Reshaping a minibinder for ribosomal protein S3AE

The target is ribosomal protein S3AE from an unclassified Massilia, possibly a single domain of it: MSELAPNLPFPIRTECPPGACVCERARLLADPGGDFRPLAIDRKQEQKLLARIERIDSYADLQHVQDLIRKNVGAELRIAPGPNEVRSMRGIIIVLEEKPGLCKKVRQSVAAAVRKRLQEKPEIAYAILDAGTLFGGT

The starting design is a 92-residue minibinder: KLKDYEKEVAKKFKKRLKELGGEEALEKFIEYIENGDYSKAHKLLDKYYRKAKEKFPNEEFKEFFFFMMYIRTGIDFGKTDQLDEFIEELKK

The binder meets the target mainly through its fourth helix. Binder F65, F66 and F67 cover a largely nonpolar patch that includes target F10, P11, L29 and F36. Farther along, binder T73 and D76 hydrogen-bond to target Q45 and N72 respectively, while binder F77 lies against target L49 and L68.

All structures and binding effects here come from computer models, not measurements. Each round makes swaps in the parent sequence, the best binder so far, and is compared with it.

What is the predicted consequence of E6Y+F67L for target engagement? Probably weaker engagement. In the binder's first helix, E6 grazes target K44, whereas tyrosine finds no steady partner. Position 67 moves from target P11 to L8 and P9 as the binder shifts. Leucine may be a poor substitute for an aromatic ring against proline, though either swap could be responsible. Neither is kept.

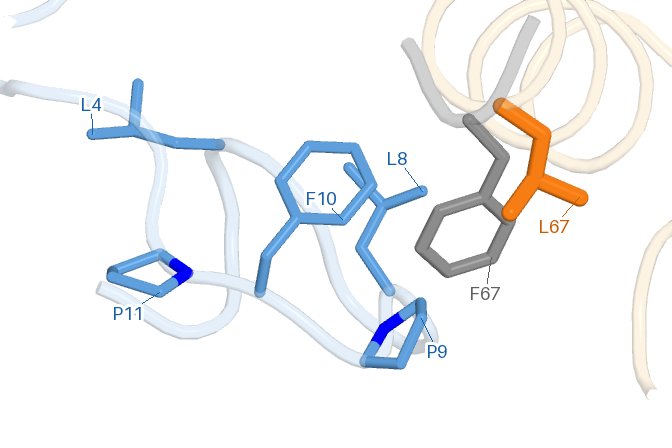
F67L near target L8, P9 and P11, with the old side chain gray, the new one orange and target residues blue. Here and below, any dashes link polar atoms that lie close in one sampled model; the text follows the consensus of the predictions, so the two can differ.

What happens to binding in the F65Y+F66Y variant? It likely goes down sharply. Binder F65 rests against target F36 and R37, and binder F66 nestles among target F10, I12, L29, F36, L39 and A40. The variant cannot be placed reliably. Burying hydroxyl groups in such oily surroundings may be costly, and the parent sequence stays.

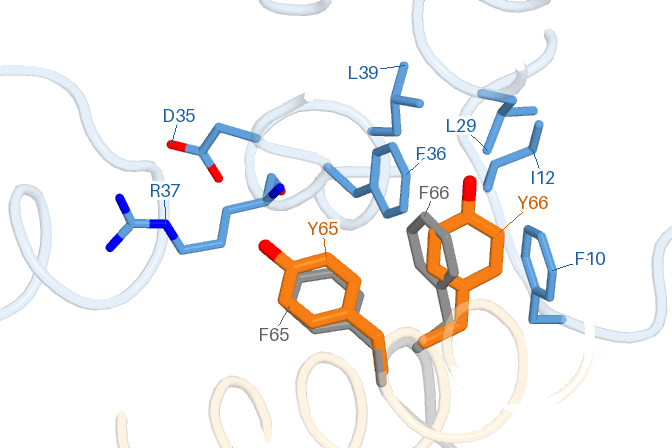
F65Y+F66Y laid onto the parent's pose, near target F10, L29, F36 and R37.

Would N58H+T73L be preferred over the parent sequence for engaging the target? Yes, it is predicted to bind better. Leucine gives up threonine's hydrogen bond to target Q45, but lies against both Q45 and N72 and reaches A40 and I41. Earlier in the same binder helix, N58 has no steady contact, while histidine brushes target L29, P32 and F36. Broader packing may outweigh the lost bond, although the credit cannot be divided. Both swaps enter the parent sequence.

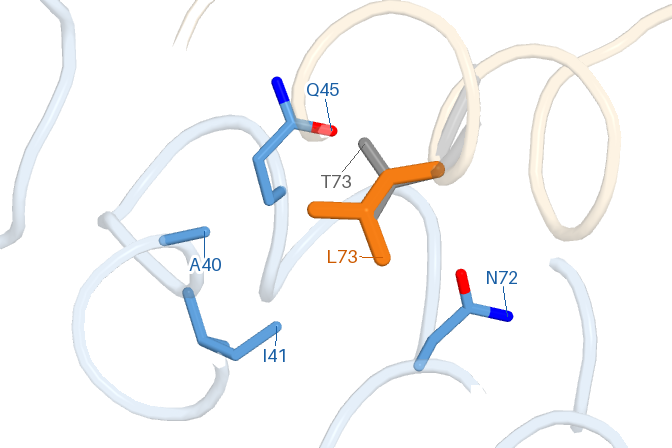
T73L among target A40, I41, Q45 and N72.

What is the verdict on F65I+K79W: a help, a hindrance, or neither? A large hindrance to predicted binding. Binder F65 leans on target F36 and R37, and K79, in the loop after the fourth helix, skims target R55. No dependable arrangement emerges for the variant. Losing an aromatic face or crowding the loop could explain this, and both swaps are dropped.

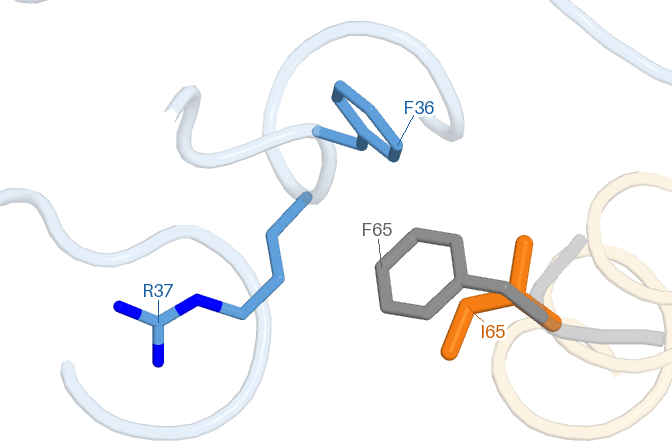
F65I laid onto the parent's pose, beside target F36 and R37.

Does F67V+D76E damage the interface? Yes, binding likely suffers greatly. Binder F67 covers target F10 and P11, while D76 touches target L68 and hydrogen-bonds to N72. The variant's contacts are uncertain. Valine may be too short to reach the target's loop, and glutamate, despite keeping the charge, may be too long for that bond. The parent sequence stands.

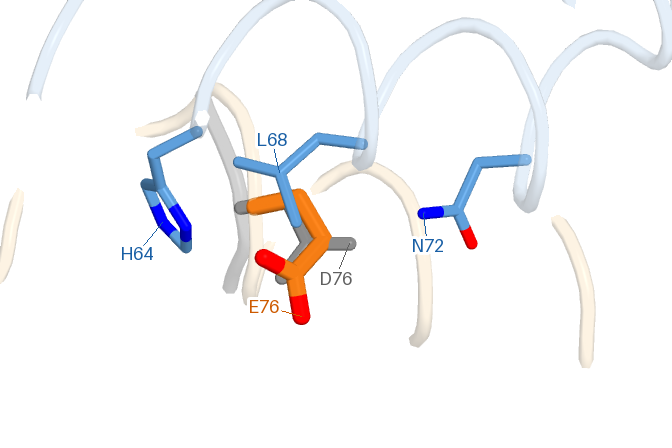
D76E near target H64, L68 and N72.

How is K12Y+F66L expected to affect target engagement? Probably much weaker engagement. Of the broad target patch around binder F66, leucine retains only I12 and L39, suggesting that it underfills the space. In the first helix, tyrosine meets target P9 more fully than K12 does. Binder V9 and Y70 also gain contact with target F10, but binder F67 loses target P11. The pair is discarded.

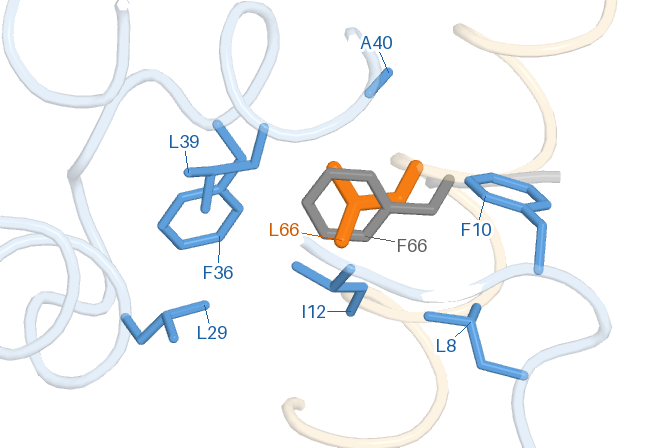
F66L among target F10, I12, L29, F36 and L39.

What becomes of binding with E63V+F67Y? It likely falls steeply. These fourth-helix positions both touch target F10 in the parent sequence, with F67 also covering target P11. Afterward, valine only skims target N7 and L8, and tyrosine sits on P9. The binder shifts and its F66 loses target F36, so the pair may unseat the neighboring aromatic packing. Neither swap goes forward.

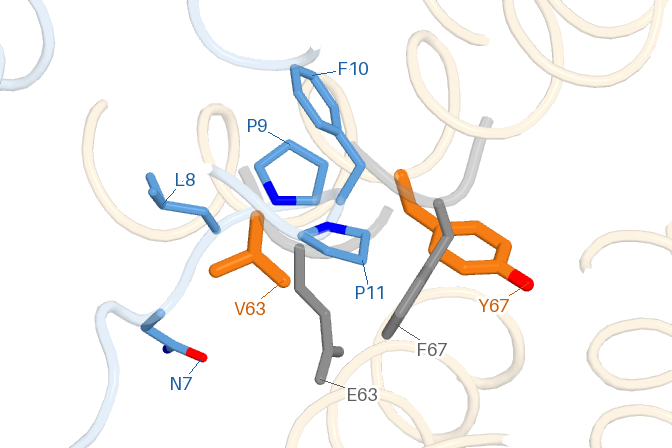
E63V+F67Y beside target N7, L8, P9, F10 and P11.

Would the E59I+L73E variant be preferred for engaging the target? No, the parent sequence is predicted to bind far better and is retained. Both positions lie on the fourth helix, where E59 has no steady partner and L73 fits against target A40, I41, Q45 and N72. The variant has no trustworthy placement. Partly burying a negative charge at 73 is a plausible cause.

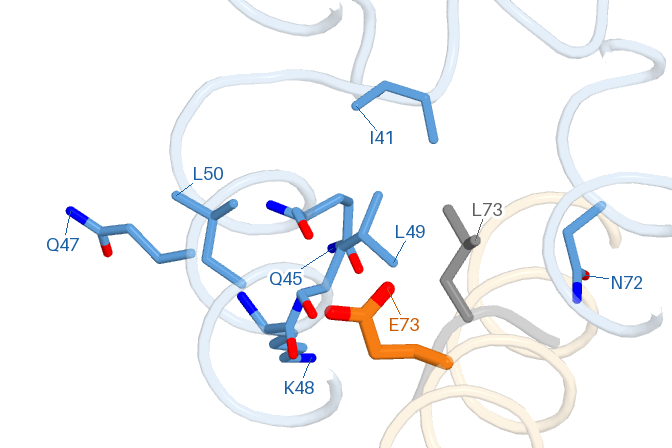
L73E laid onto the parent's pose, near target I41, Q45, K48 and N72.

Is E19K+K62L a help, a hindrance, or neither for binding? A major hindrance, by prediction. Binder E19, in the first helix, makes no lasting target contact, and K62, in the fourth, lies on target F36. The variant's position is unresolved, and the old contacts do not explain the loss. This round cannot separate the charge reversal from the leucine, and the pair is set aside.

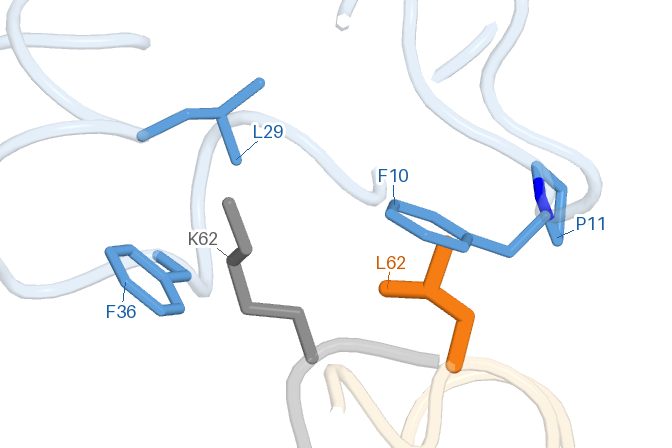
K62L laid onto the parent's pose, near target F10, L29 and F36.

Would F66E+F67M harm the interface? Yes, binding likely suffers badly. Binder F66 occupies the heart of the nonpolar patch, with F67 alongside on target F10 and P11. With both rings gone, no convincing complex forms in the model. Glutamate would presumably pay heavily for shedding water there, and flexible methionine lacks a flat face. Both are left behind.

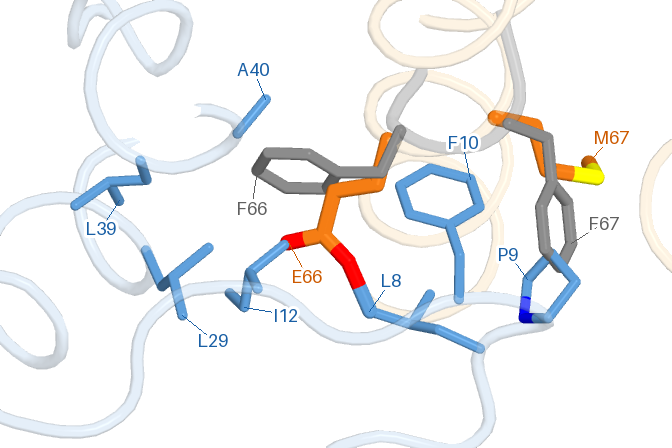
F66E+F67M near target P9, F10, I12, L29 and L39.

What would D76L+G78M mean for target engagement? Probably far weaker engagement. Leucine cannot reproduce the side-chain hydrogen bond from binder D76 to target N72. Binder G78, just past the helix, lightly touches target K48 and R55, and methionine may crowd or stiffen that turn. The new contacts cannot be established, and the parent sequence is unchanged.

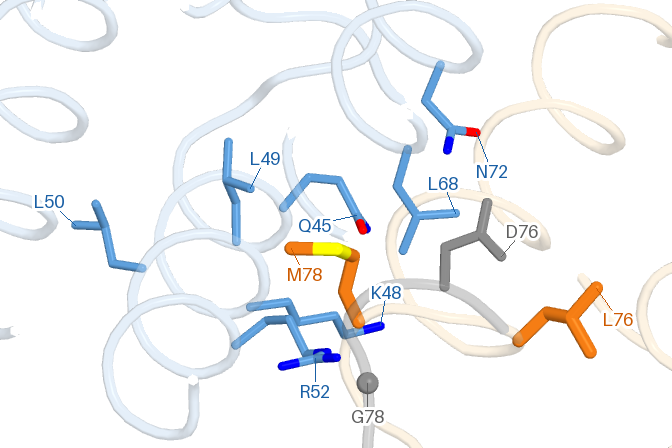
D76L+G78M laid onto the parent's pose, near target K48, R52, L68 and N72.

What happens to binding in the H58F+D76K variant? It likely drops a long way. Binder H58 only brushes target L29, P32 and F36, whereas D76 bonds to target N72. The variant finds no reliable seat. A long, positive lysine may suit the aspartate's site poorly, though the phenylalanine could contribute too. Neither is adopted.

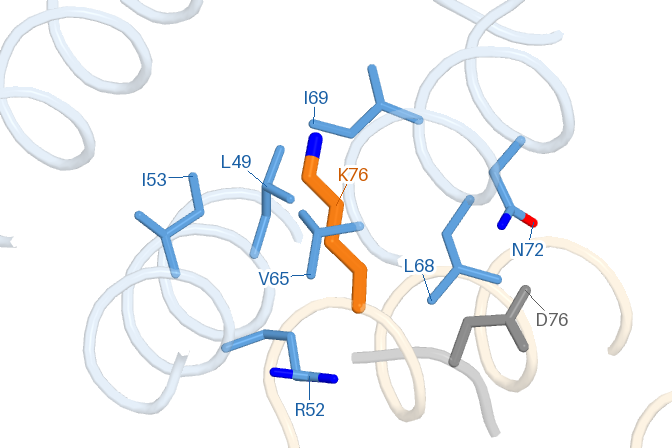
D76K laid onto the parent's pose, near target R52, L68, I69 and N72.

Would K12E+R72Y be favored over the parent sequence? No, the parent is expected to bind much better, so it stays. Binder K12 grazes target P9, and binder R72, on the fourth helix, grazes target N72. Where the variant sits is unclear. Both swaps remove positive charge, but such light contacts do not account for so large a loss.

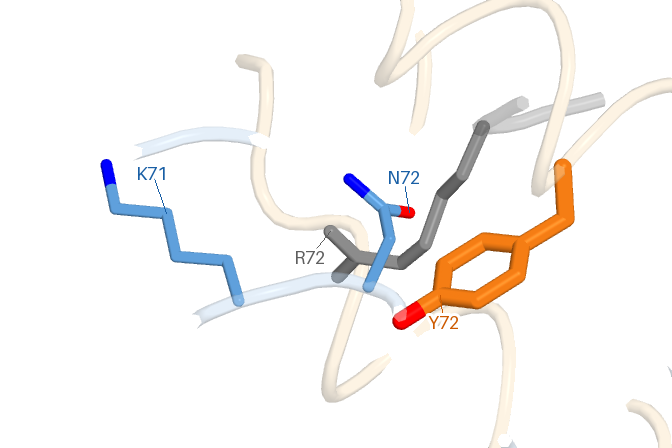
R72Y beside target K71 and N72.

Could you give a verdict on K62I+F66V: help, hindrance, or neither? A severe hindrance to modelled binding. Both original residues touch target F36, and binder F66 also spans the surrounding nonpolar surface. No secure fit is found afterward. Valine probably leaves much of that surface uncovered, and both replacements branch near the backbone, which helices tend to disfavor. The swaps are dropped.

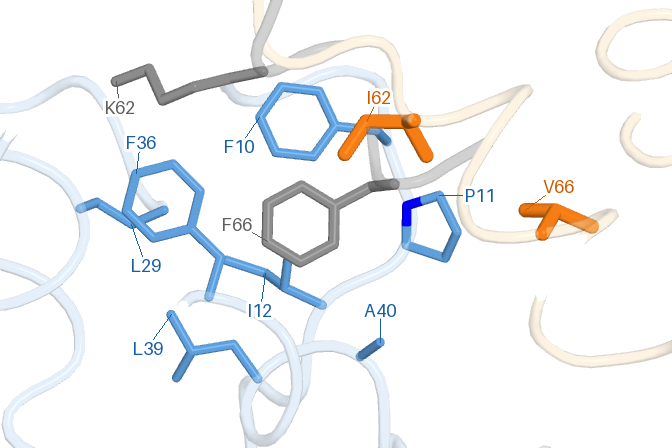
K62I+F66V laid onto the parent's pose, among target F10, L29, F36 and L39.

Can you tell whether E59Y+D76N damages the interface? Yes, binding likely suffers heavily. Binder E59 has no steady partner, while D76 meets target L68 and N72, and the variant's contacts remain unknown. Asparagine keeps aspartate's size and can still hydrogen-bond, so the charge itself may matter, unless the tyrosine is responsible. The parent sequence carries on.

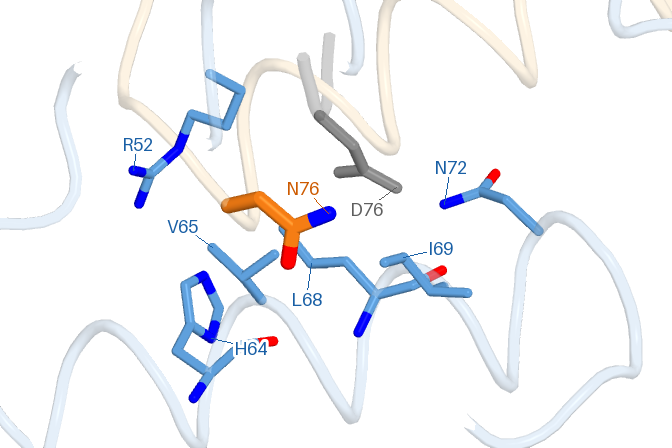
D76N laid onto the parent's pose, near target R52, L68 and N72.

What is the predicted consequence of K62L+L73Q for target engagement? Probably stronger engagement. Leucine at 62 keeps target F36 and adds L29, a natural match of nonpolar side chains. Glutamine at 73 loses target I41 but still meets A40, Q45 and N72, and it hydrogen-bonds to Q45. Binder H58 now bonds to the backbone of target L29, and binder H58 and F61 both settle against target F36.

Both swaps join the parent sequence. Because K62L fares poorly alongside E19K, its companion appears to matter, and neither round isolates its own effect.

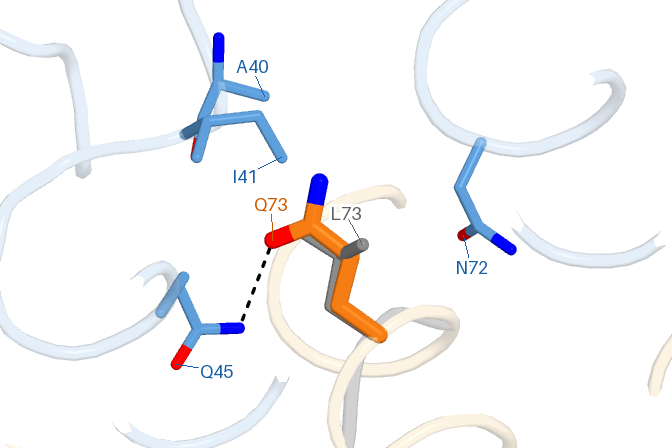
L73Q among target A40, I41, Q45 and N72.

How does binding respond to K53N+L62F? It likely goes down sharply. Binder K53, in the third helix, just reaches target P32, and L62 fits against target L29 and F36. The variant cannot be positioned with confidence. A rigid ring at 62 may crowd that spot, although asparagine could also weaken the third helix. Neither swap is kept.

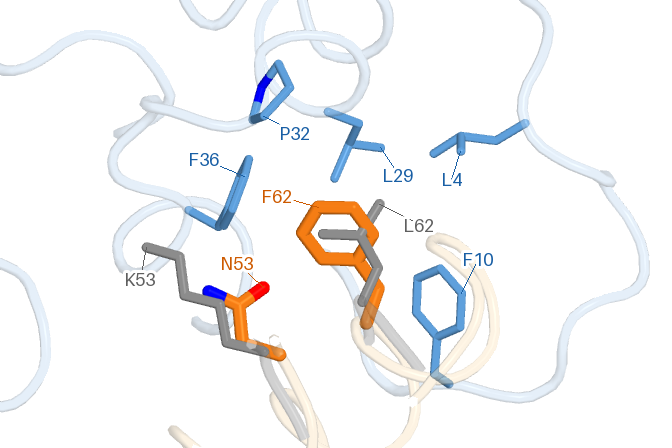
K53N+L62F laid onto the parent's pose, near target L29, P32 and F36.

Would V9K+E63Q be preferred over the parent sequence? No, the parent is predicted to bind better. In the first helix, lysine reaches target F10, where V9 has no steady contact. Position 63 leaves target F10 for P9 and a hydrogen bond to the backbone of N7. However, binder Y5 and F67 lose target P11, and binder F66 trades target F36 for L8. Those losses may outweigh the gains, and the pair is discarded.

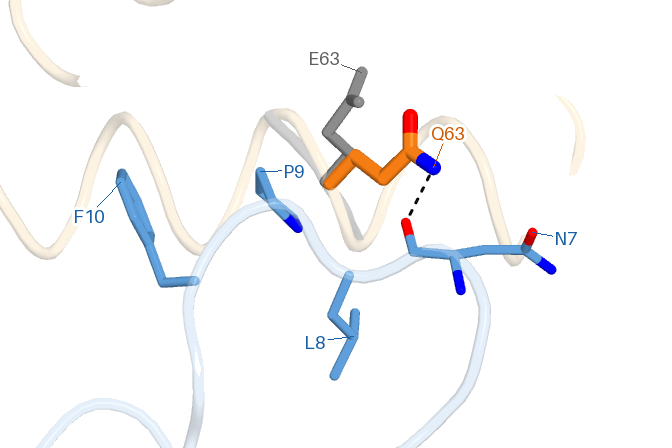
E63Q beside target N7, L8, P9 and F10.

The best design overall carries N58H+K62L+T73Q relative to the start and is predicted to bind far better, with a confidently modelled interface: KLKDYEKEVAKKFKKRLKELGGEEALEKFIEYIENGDYSKAHKLLDKYYRKAKEKFPHEEFLEFFFFMMYIRQGIDFGKTDQLDEFIEELKK

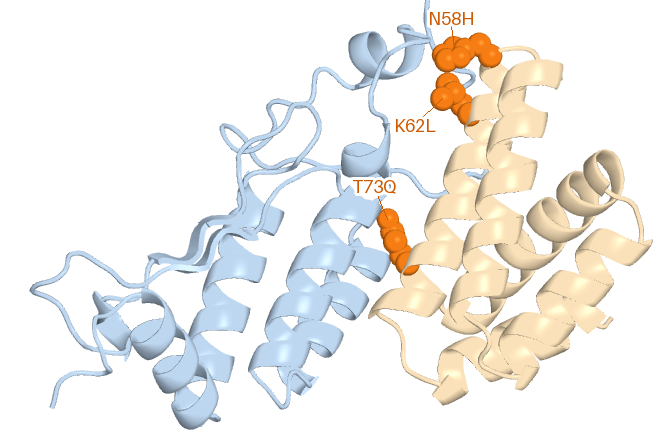
The whole final complex, with the target pale blue, the binder pale orange and side chains that differ from the start as orange spheres.

What, then, does this target want from a binder? The predictions favor a helix with a strongly aromatic face. Binder F66 fills the patch around target F10, I12, L29 and F36, flanked by binder F65 on target F36 and R37 and binder F67 on the target's P9 to P11 loop. Leucine at 62 and histidine at 58 extend this face with nonpolar packing and a bond to the target's backbone. Binder M69, Y70 and F77 also carry the interface, though no round tests them.

Toward target Q45 and N72, the predictions favor an uncharged residue at 73, with glutamine offering both packing and a hydrogen bond, followed by aspartate at 76 and glycine at 78. They disfavor variants that shrink the phenylalanines at 65 to 67 or make them more polar, put a ring at 62, place an acid at 73 or replace D76. New peripheral contacts do not appear to repay lost central ones. Since every round pairs its swaps, these preferences for single positions remain inferences.